Designing a nanobody against glutamate--tRNA ligase

The target was glutamate--tRNA ligase from Eggerthellaceae, the enzyme that attaches glutamate to its tRNA, and the sequence used may represent just one domain. The site was a largely helical surface where small and branched nonpolar side chains mingled with charged and polar ones.

Target sequence: MFDGPNVTLDEKSVAKVLTKEGARADEVLVAVRAILANESNPWECDPLQDACRALTETLDLKAKFIFQPIRVAVTGSQVSPPLFESIELMDRNDVVARIDYTLKTVFNK

Starting nanobody sequence: DVQLQESGGGLVQAGGSLRLSCAASGSISDFMVTGWWRQAPGKEREFVARIIVNEFAFLADSVKGRFTISIDSAENTLALQMNRLKPEDTAVYYCFANRGGSYWGQGTQVTVSS

Backbone model:
Amino acid sequence: MFDGPNVTLDEKSVAKVLTKEGARADEVLVAVRAILANESNPWECDPLQDACRALTETLDLKAKFIFQPIRVAVTGSQVSPPLFESIELMDRNDVVARIDYTLKTVFNK
Amino acid sequence: DVQLQESGGGLVQAGGSLRLSCAASGSISDFMVTGWWRQAPGKEREFVARIIVNEFAFLADSVKGRFTISIDSAENTLALQMNRLKPEDTAVYYCFANRGGSYWGQGTQVTVSS
Repeated sequence: MFDGPNVTLDEKSVAKVLTKEGARADEVLVAVRAILANESNPWECDPLQDACRALTETLDLKAKFIFQPIRVAVTGSQVSPPLFESIELMDRNDVVARIDYTLKTVFNK
Repeated sequence: DVQLQESGGGLVQAGGSLRLSCAASGSISDFMVTGWWRQAPGKEREFVARIIVNEFAFLADSVKGRFTISIDSAENTLALQMNRLKPEDTAVYYCFANRGGSYWGQGTQVTVSS
């Protein structure tokens, strides 16, 4: 599940979380990608979660619209184990690759 | 503290073009989000365009295909190229930037005549 750069996207989760009108999930994921790809950010649960939570102000979105797209892009589903505790145990490049795959597959970016 | 200053507004006939520019007191490439909003008389401020992480442009549906947003790193400016202008585009245009907080310019008037 959390090993490697590949993710299988659940179709219901994509529809409900990523392509739902008003979610702006493409905007969220490009910003999150930048945060997670930045090697100056410690690869630890709390700093990563705090950096992503700051996007609520940056993008003017409620917290669920920030975190649910990350969960789907990284795990493939809107339901998963605790997200940032899981990310902390993953390789940074694998997490970024999963986000890139989602951006390309769902949003053609 | 960040200061933003818009320029390039003016009067233009429908179908014409204008280029807005926004100068920032700090390095514009350091902002997570930069963009443009507009406000027509009697209306609420509305989103026009933004760039996220200096790379990904997002435009409002009403301006897609006509407007282009870009960053000129050498000039340290955010630009909005507005083509095929319509009277509905008449508004005060505000530069916006976000890095830990939101910063707004004073606005520049764009008037599109029939």

All structures and binding effects described here were computed, not measured. Numbering is sequential along each chain and follows no antibody scheme, and every edit was made in the binder.

In the starting model, M32 of the binder's first variable loop, CDR1, lay against target A31, I35 and T58. In CDR2, binder I52, V53, F56 and F58 covered the target helix from D26 to A34, while binder R50 formed a salt bridge with target E27. In CDR3, binder N98 made a hydrogen bond to target T58. This design served as the first lead.

The first variant, F58I, had much lower predicted affinity than the starting design. The phenylalanine had rested against target D26, E27, V30 and K109, and with isoleucine the binder could not be placed reliably. A broad ring probably covered the carbon portions of these side chains in a way that a smaller, branched group could not.

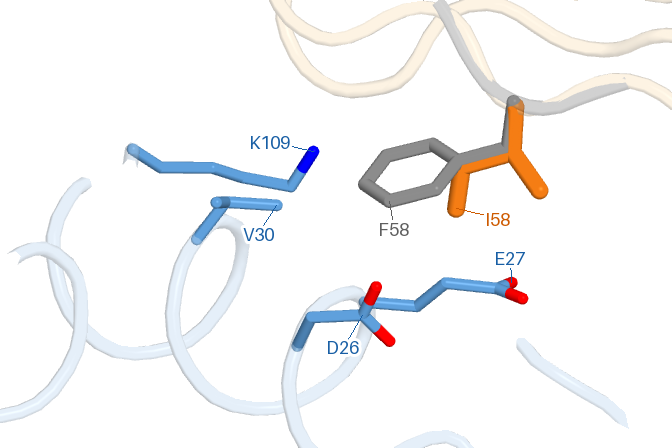
F58I is overlaid on the earlier design's pose, with the old side chain gray, the new one orange, and target D26, E27, V30 and K109 blue. In every panel, a dashed line is a polar contact in that particular model; a bond that most other predictions lack is treated as absent in the text.

M32W was expected to hurt binding greatly. Methionine had fitted against target A31, I35 and T58, whereas the tryptophan variant had no dependable binding orientation. The rigid indole was probably too bulky for a space that a flexible chain could occupy.

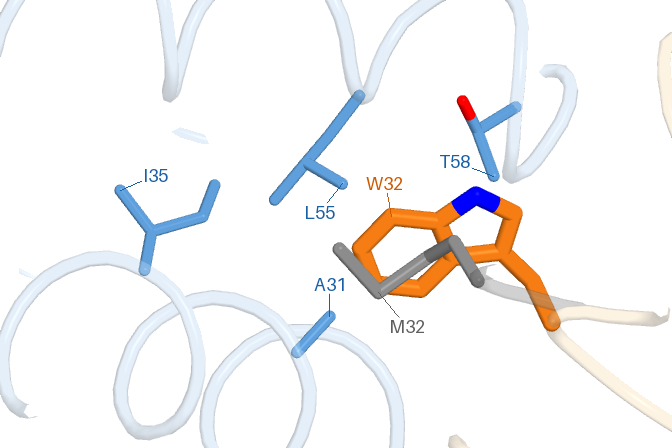
M32W is shown with target A31, I35, L55 and T58.

N98S+G101R raised predicted affinity and became the current lead. In CDR3, serine kept the hydrogen bond and close contact with target T58, and the arginine only grazed target E57, where glycine had made no steady contact. The unedited binder S102 now lay against E57 and hydrogen-bonded to it. The loop may have settled more favorably, although neither edit could be credited alone.

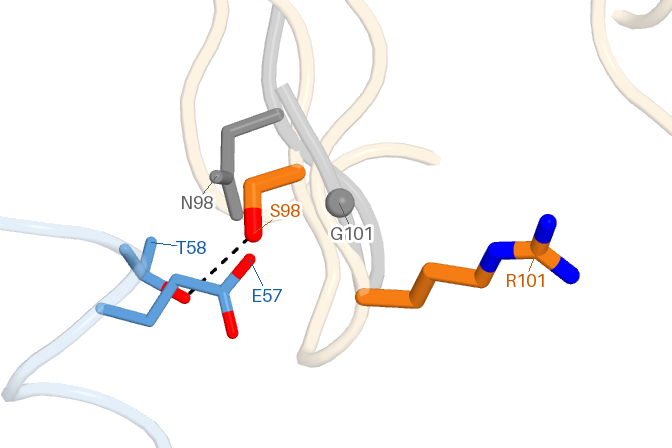
N98S+G101R is shown with target E57 and T58.

With M32V, predicted affinity fell far below that of the current lead. Methionine had reached target A31, A34, I35 and T58, but valine reached only T58, and a gained contact between binder V53 and target A34 did not compensate. Together with the tryptophan result, this suggested that position 32 needed reach without great bulk.

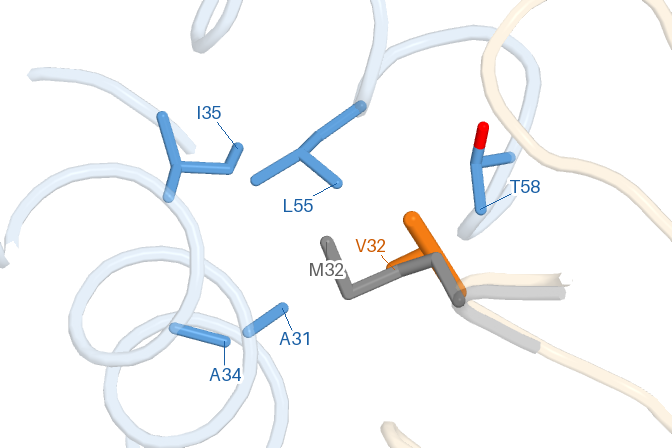
M32V is shown with target A31, A34, I35, L55 and T58.

The CDR3 variant F96K+S98P was expected to hurt considerably. Lysine lost the phenylalanine's faint contact with target T58 and formed no salt bridge with nearby target E57. Proline still touched T58 but, having no donor group, gave up the hydrogen bond. Binder S102 also fitted less closely against E57, though binder V33 gained contact with target L59.

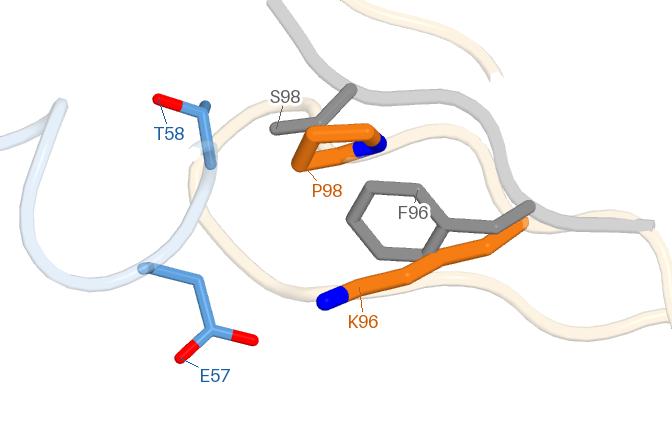
F96K+S98P is shown with target E57 and T58.

G100L+S102D gave much lower predicted affinity. Glycine had lightly brushed target A54, E57 and T58, whereas leucine found no steady partner. Aspartate replaced the serine's hydrogen bonds to target E57 with a negative charge beside that glutamate. Repulsion was a likely cause, but losing a flexible glycine from CDR3 may also have mattered.

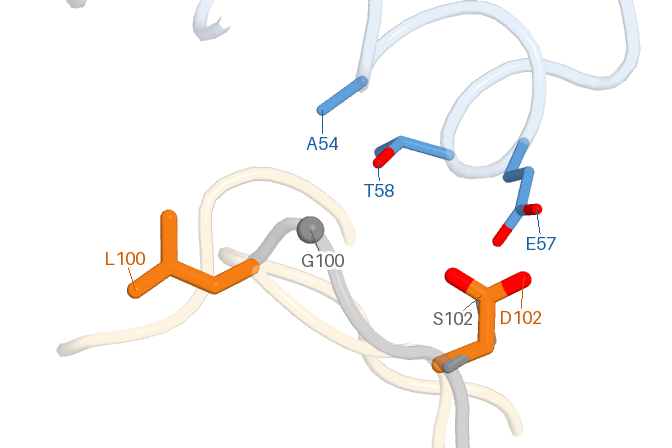
G100L+S102D is shown with target A54, E57 and T58.

R99N was expected to help, and it joined N98S+G101R in the current lead. The arginine had made no steady contact, and asparagine only just reached target T58, so direct contacts did not explain the gain. An effect on the shape of CDR3 was possible.

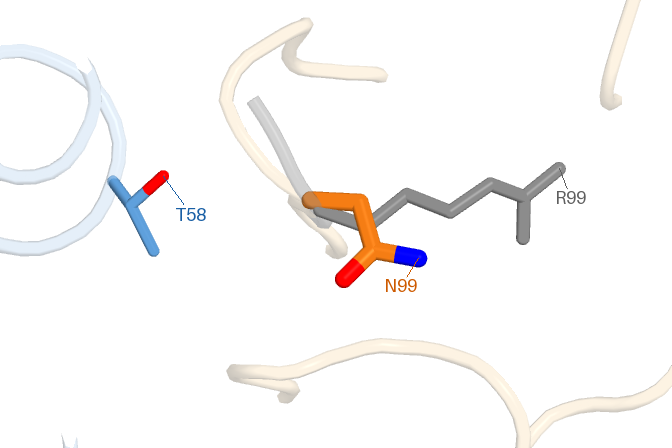
R99N is shown with target T58.

F56S+F58Y lowered predicted affinity sharply. In the current lead, binder F56 lay against target V30 and K109, and binder F58 against target E27 and K109. The variant could not be positioned with confidence. Serine probably uncovered nonpolar surface, though the added hydroxyl at position 58 could have contributed.

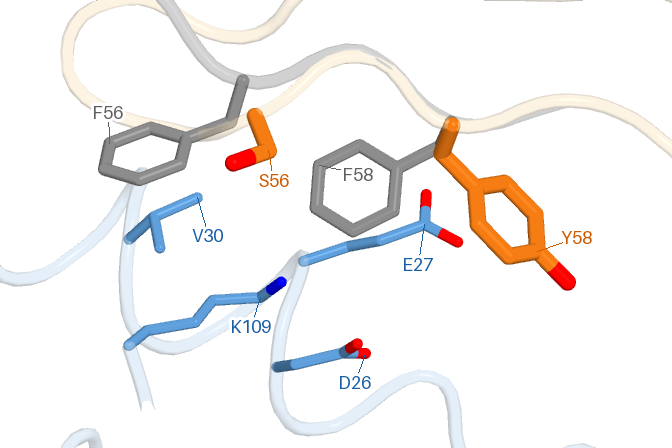
F56S+F58Y is overlaid on the earlier pose beside target D26, E27, V30 and K109.

For V53Y+F58L, predicted affinity was far lower. A large ring replaced a valine that had skimmed target V30 and A34, the ring facing target E27 and K109 was removed, and no reliable complex emerged. As with F58I, an aliphatic residue seemed a poor substitute for phenylalanine, although crowding by the tyrosine was also possible.

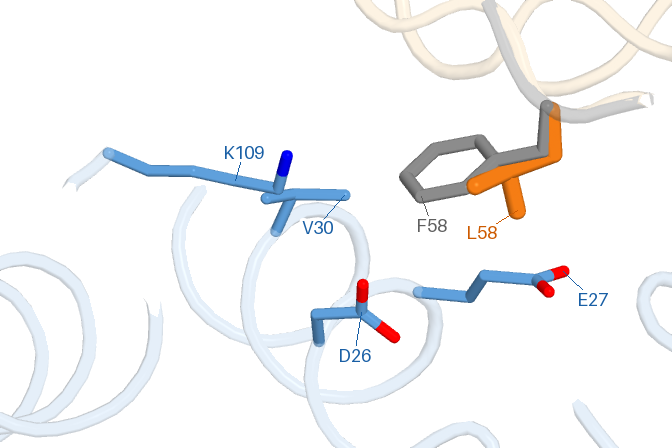
F58L is overlaid on the earlier pose beside target D26, E27, V30 and K109.

R50E+F56V was expected to hurt severely. Binder R50 had paired with target E27 despite lying near the like-charged target R24, and binder F56 had covered target V30 and K109. The variant's placement was uncertain. Charge reversal presumably turned the salt bridge into repulsion while valine offered less surface, but the effects could not be separated.

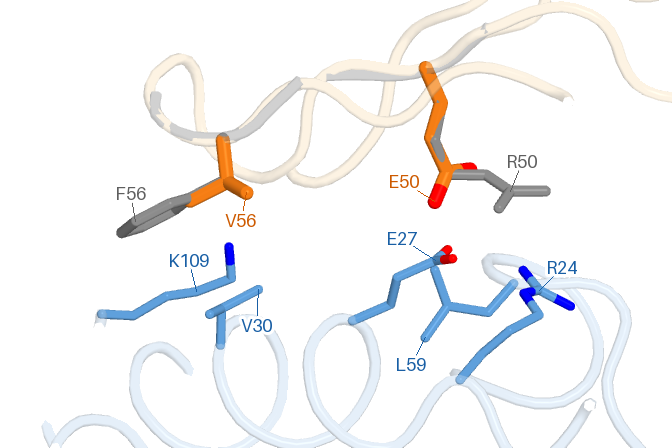
R50E+F56V is overlaid on the earlier pose beside target R24, E27, V30, L59 and K109.

A57V left predicted affinity about the same and was not retained. Neither side chain at this CDR2 position made steady contact with the target. Binder M32 lost its contacts with target A34 and T58, which suggested that those were dispensable.

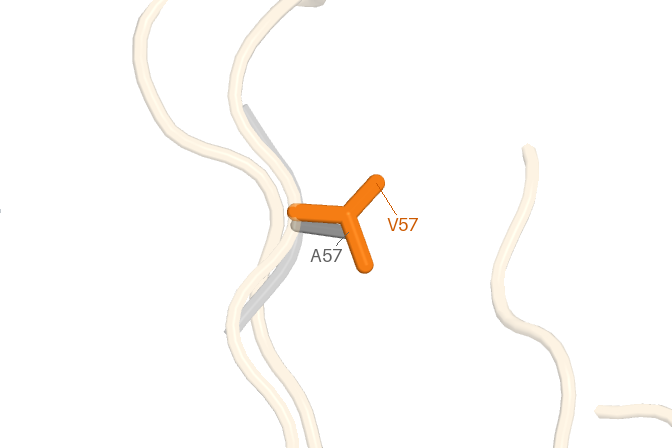
A57V is shown with no target residue near enough to draw.

S98D made predicted affinity much lower. Aspartate preserved the hydrogen bond to target T58, but the binder lost contacts elsewhere: framework W37 with target D60, F56 with target K109, and the G100 backbone hydrogen bond to target T58. A new negative charge near the acidic target E57 and D60 may have shifted the interface.

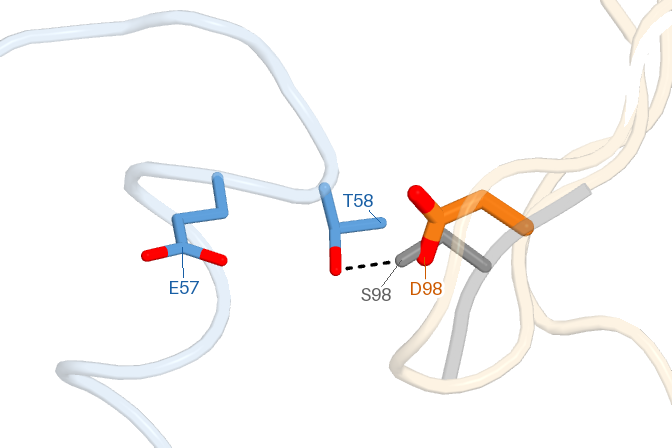
S98D is shown with target E57 and T58.

N54A+S98N was expected to hurt greatly. Position 54 in CDR2 had no steady contact before or after, and the restored asparagine at 98 still hydrogen-bonded to target T58. However, binder W37 left target D60, binder G100 lost its backbone bond to T58, and binder S102 loosened against target E57. Serine's small size may have let its neighbors approach, although an indirect cost of N54A could not be excluded.

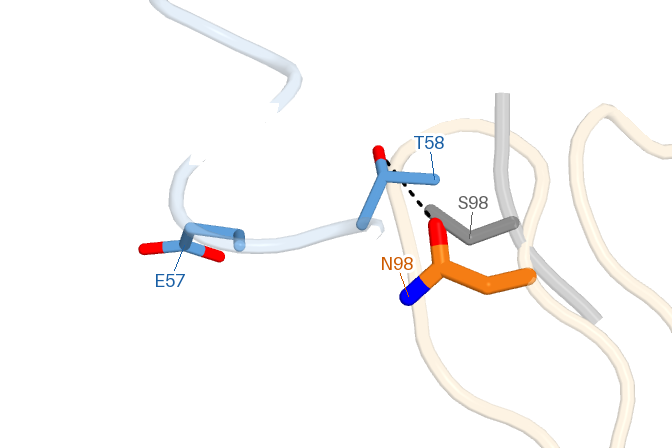
S98N is shown with target E57 and T58.

M32L+F56Y produced little change in predicted affinity, and the current lead stayed. Leucine kept the contacts with target A31 and I35 while giving up A34 and T58. Tyrosine met target V30 and K109 as phenylalanine had. Both edits preserved the general character of the side chain, which probably explained why the pair was tolerated.

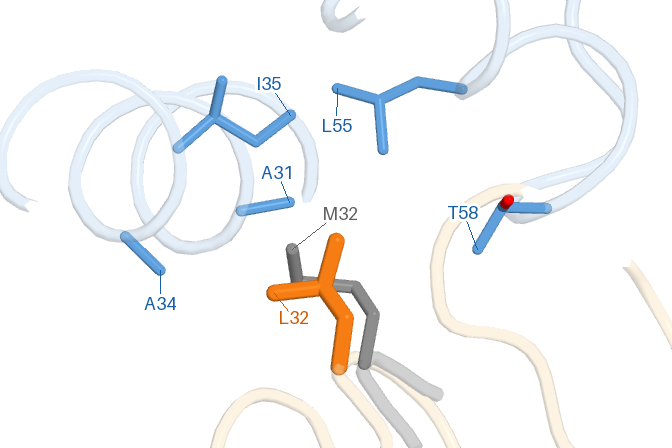
M32L is shown with target A31, A34, I35, L55 and T58.

Predicted affinity dropped steeply with F56W+F58S. Tryptophan retained target V30 and K109 and added D26, while serine exchanged the ring's contacts for a hydrogen bond to target E27. Binder I52 also lost contact with V30. The new interactions apparently could not replace the ring at 58, though tryptophan may itself have disturbed the fit.

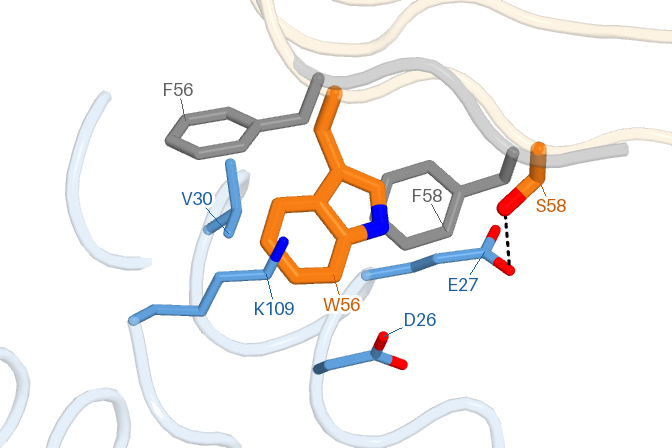
F56W+F58S is shown with target D26, E27, V30 and K109.

M32L+V53A was expected to help, and both edits entered the current lead. Leucine again contacted only target A31 and I35, and alanine kept a glancing contact with target A34 while losing that with V30. These contacts did not explain the gain. Since M32L had been neutral alongside F56Y, the smaller residue at 53 may have eased the fit, but it was never tested alone.

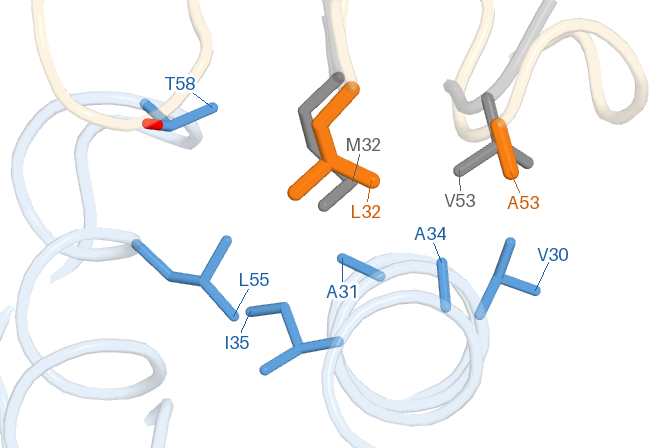
M32L+V53A is shown with target V30, A31, A34, I35, L55 and T58.

R50Q+S98T had far lower predicted affinity. Glutamine reduced the salt bridge with target E27 to a hydrogen bond. Threonine touched target T58 without hydrogen-bonding to it, and binder S102 lost its side-chain hydrogen bond and close fit with target E57. The missing charge, the extra methyl group or both could have been responsible.

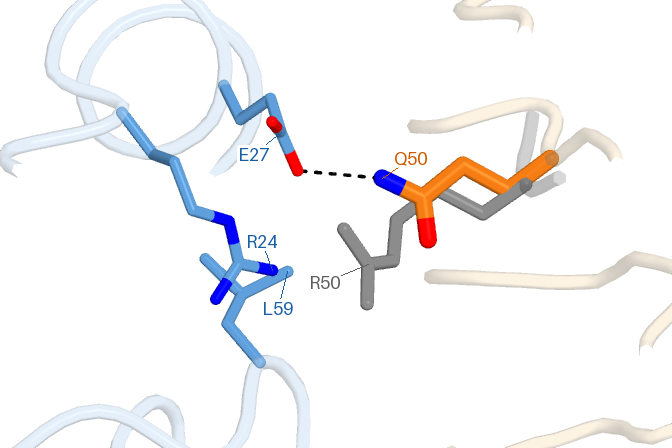
R50Q is shown with target R24, E27 and L59.

The best design overall carried M32L+V53A+N98S+R99N+G101R. Its predicted affinity was much higher than that of the starting nanobody, and its interface was modelled with confidence.

Final sequence: DVQLQESGGGLVQAGGSLRLSCAASGSISDFLVTGWWRQAPGKEREFVARIIANEFAFLADSVKGRFTISIDSAENTLALQMNRLKPEDTAVYYCFASNGRSYWGQGTQVTVSS

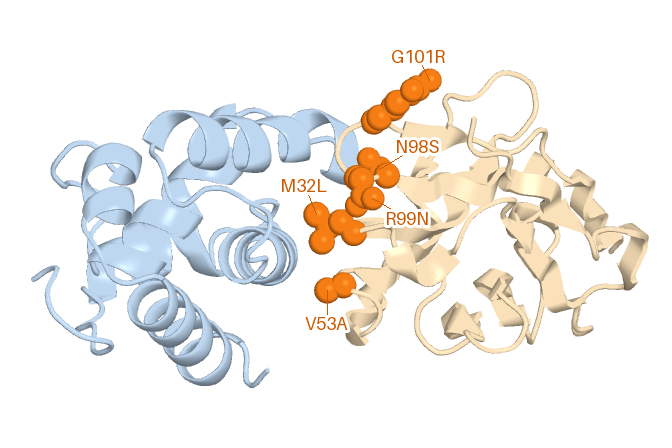
The final complex is shown with the target pale blue, the binder pale orange, and side chains that differ from the start as orange spheres.

Taken together, the predictions favored a binder that covered the target's nonpolar helical patch with well-sized side chains. Binder position 32 suited leucine or methionine, which reached target A31 and I35, and alanine at 53 did well alongside the leucine. Binder I52 covered target E27, V30 and A31. Phenylalanine or tyrosine at 56 and phenylalanine at 58 supplied rings against target D26, E27, V30 and K109.

On the polar side, the predictions favored arginine at binder position 50 to pair with target E27, and small, neutral serines at 98 and 102 to hydrogen-bond with target T58 and E57, with asparagine preferred to arginine at 99. Binder V33, F96 and the G100 backbone also met T58, and binder W37 met target D60. The changes they argued against were a short or very bulky residue at 32, loss of either CDR2 ring or of the charge at 50, and larger or acidic replacements for the two CDR3 serines.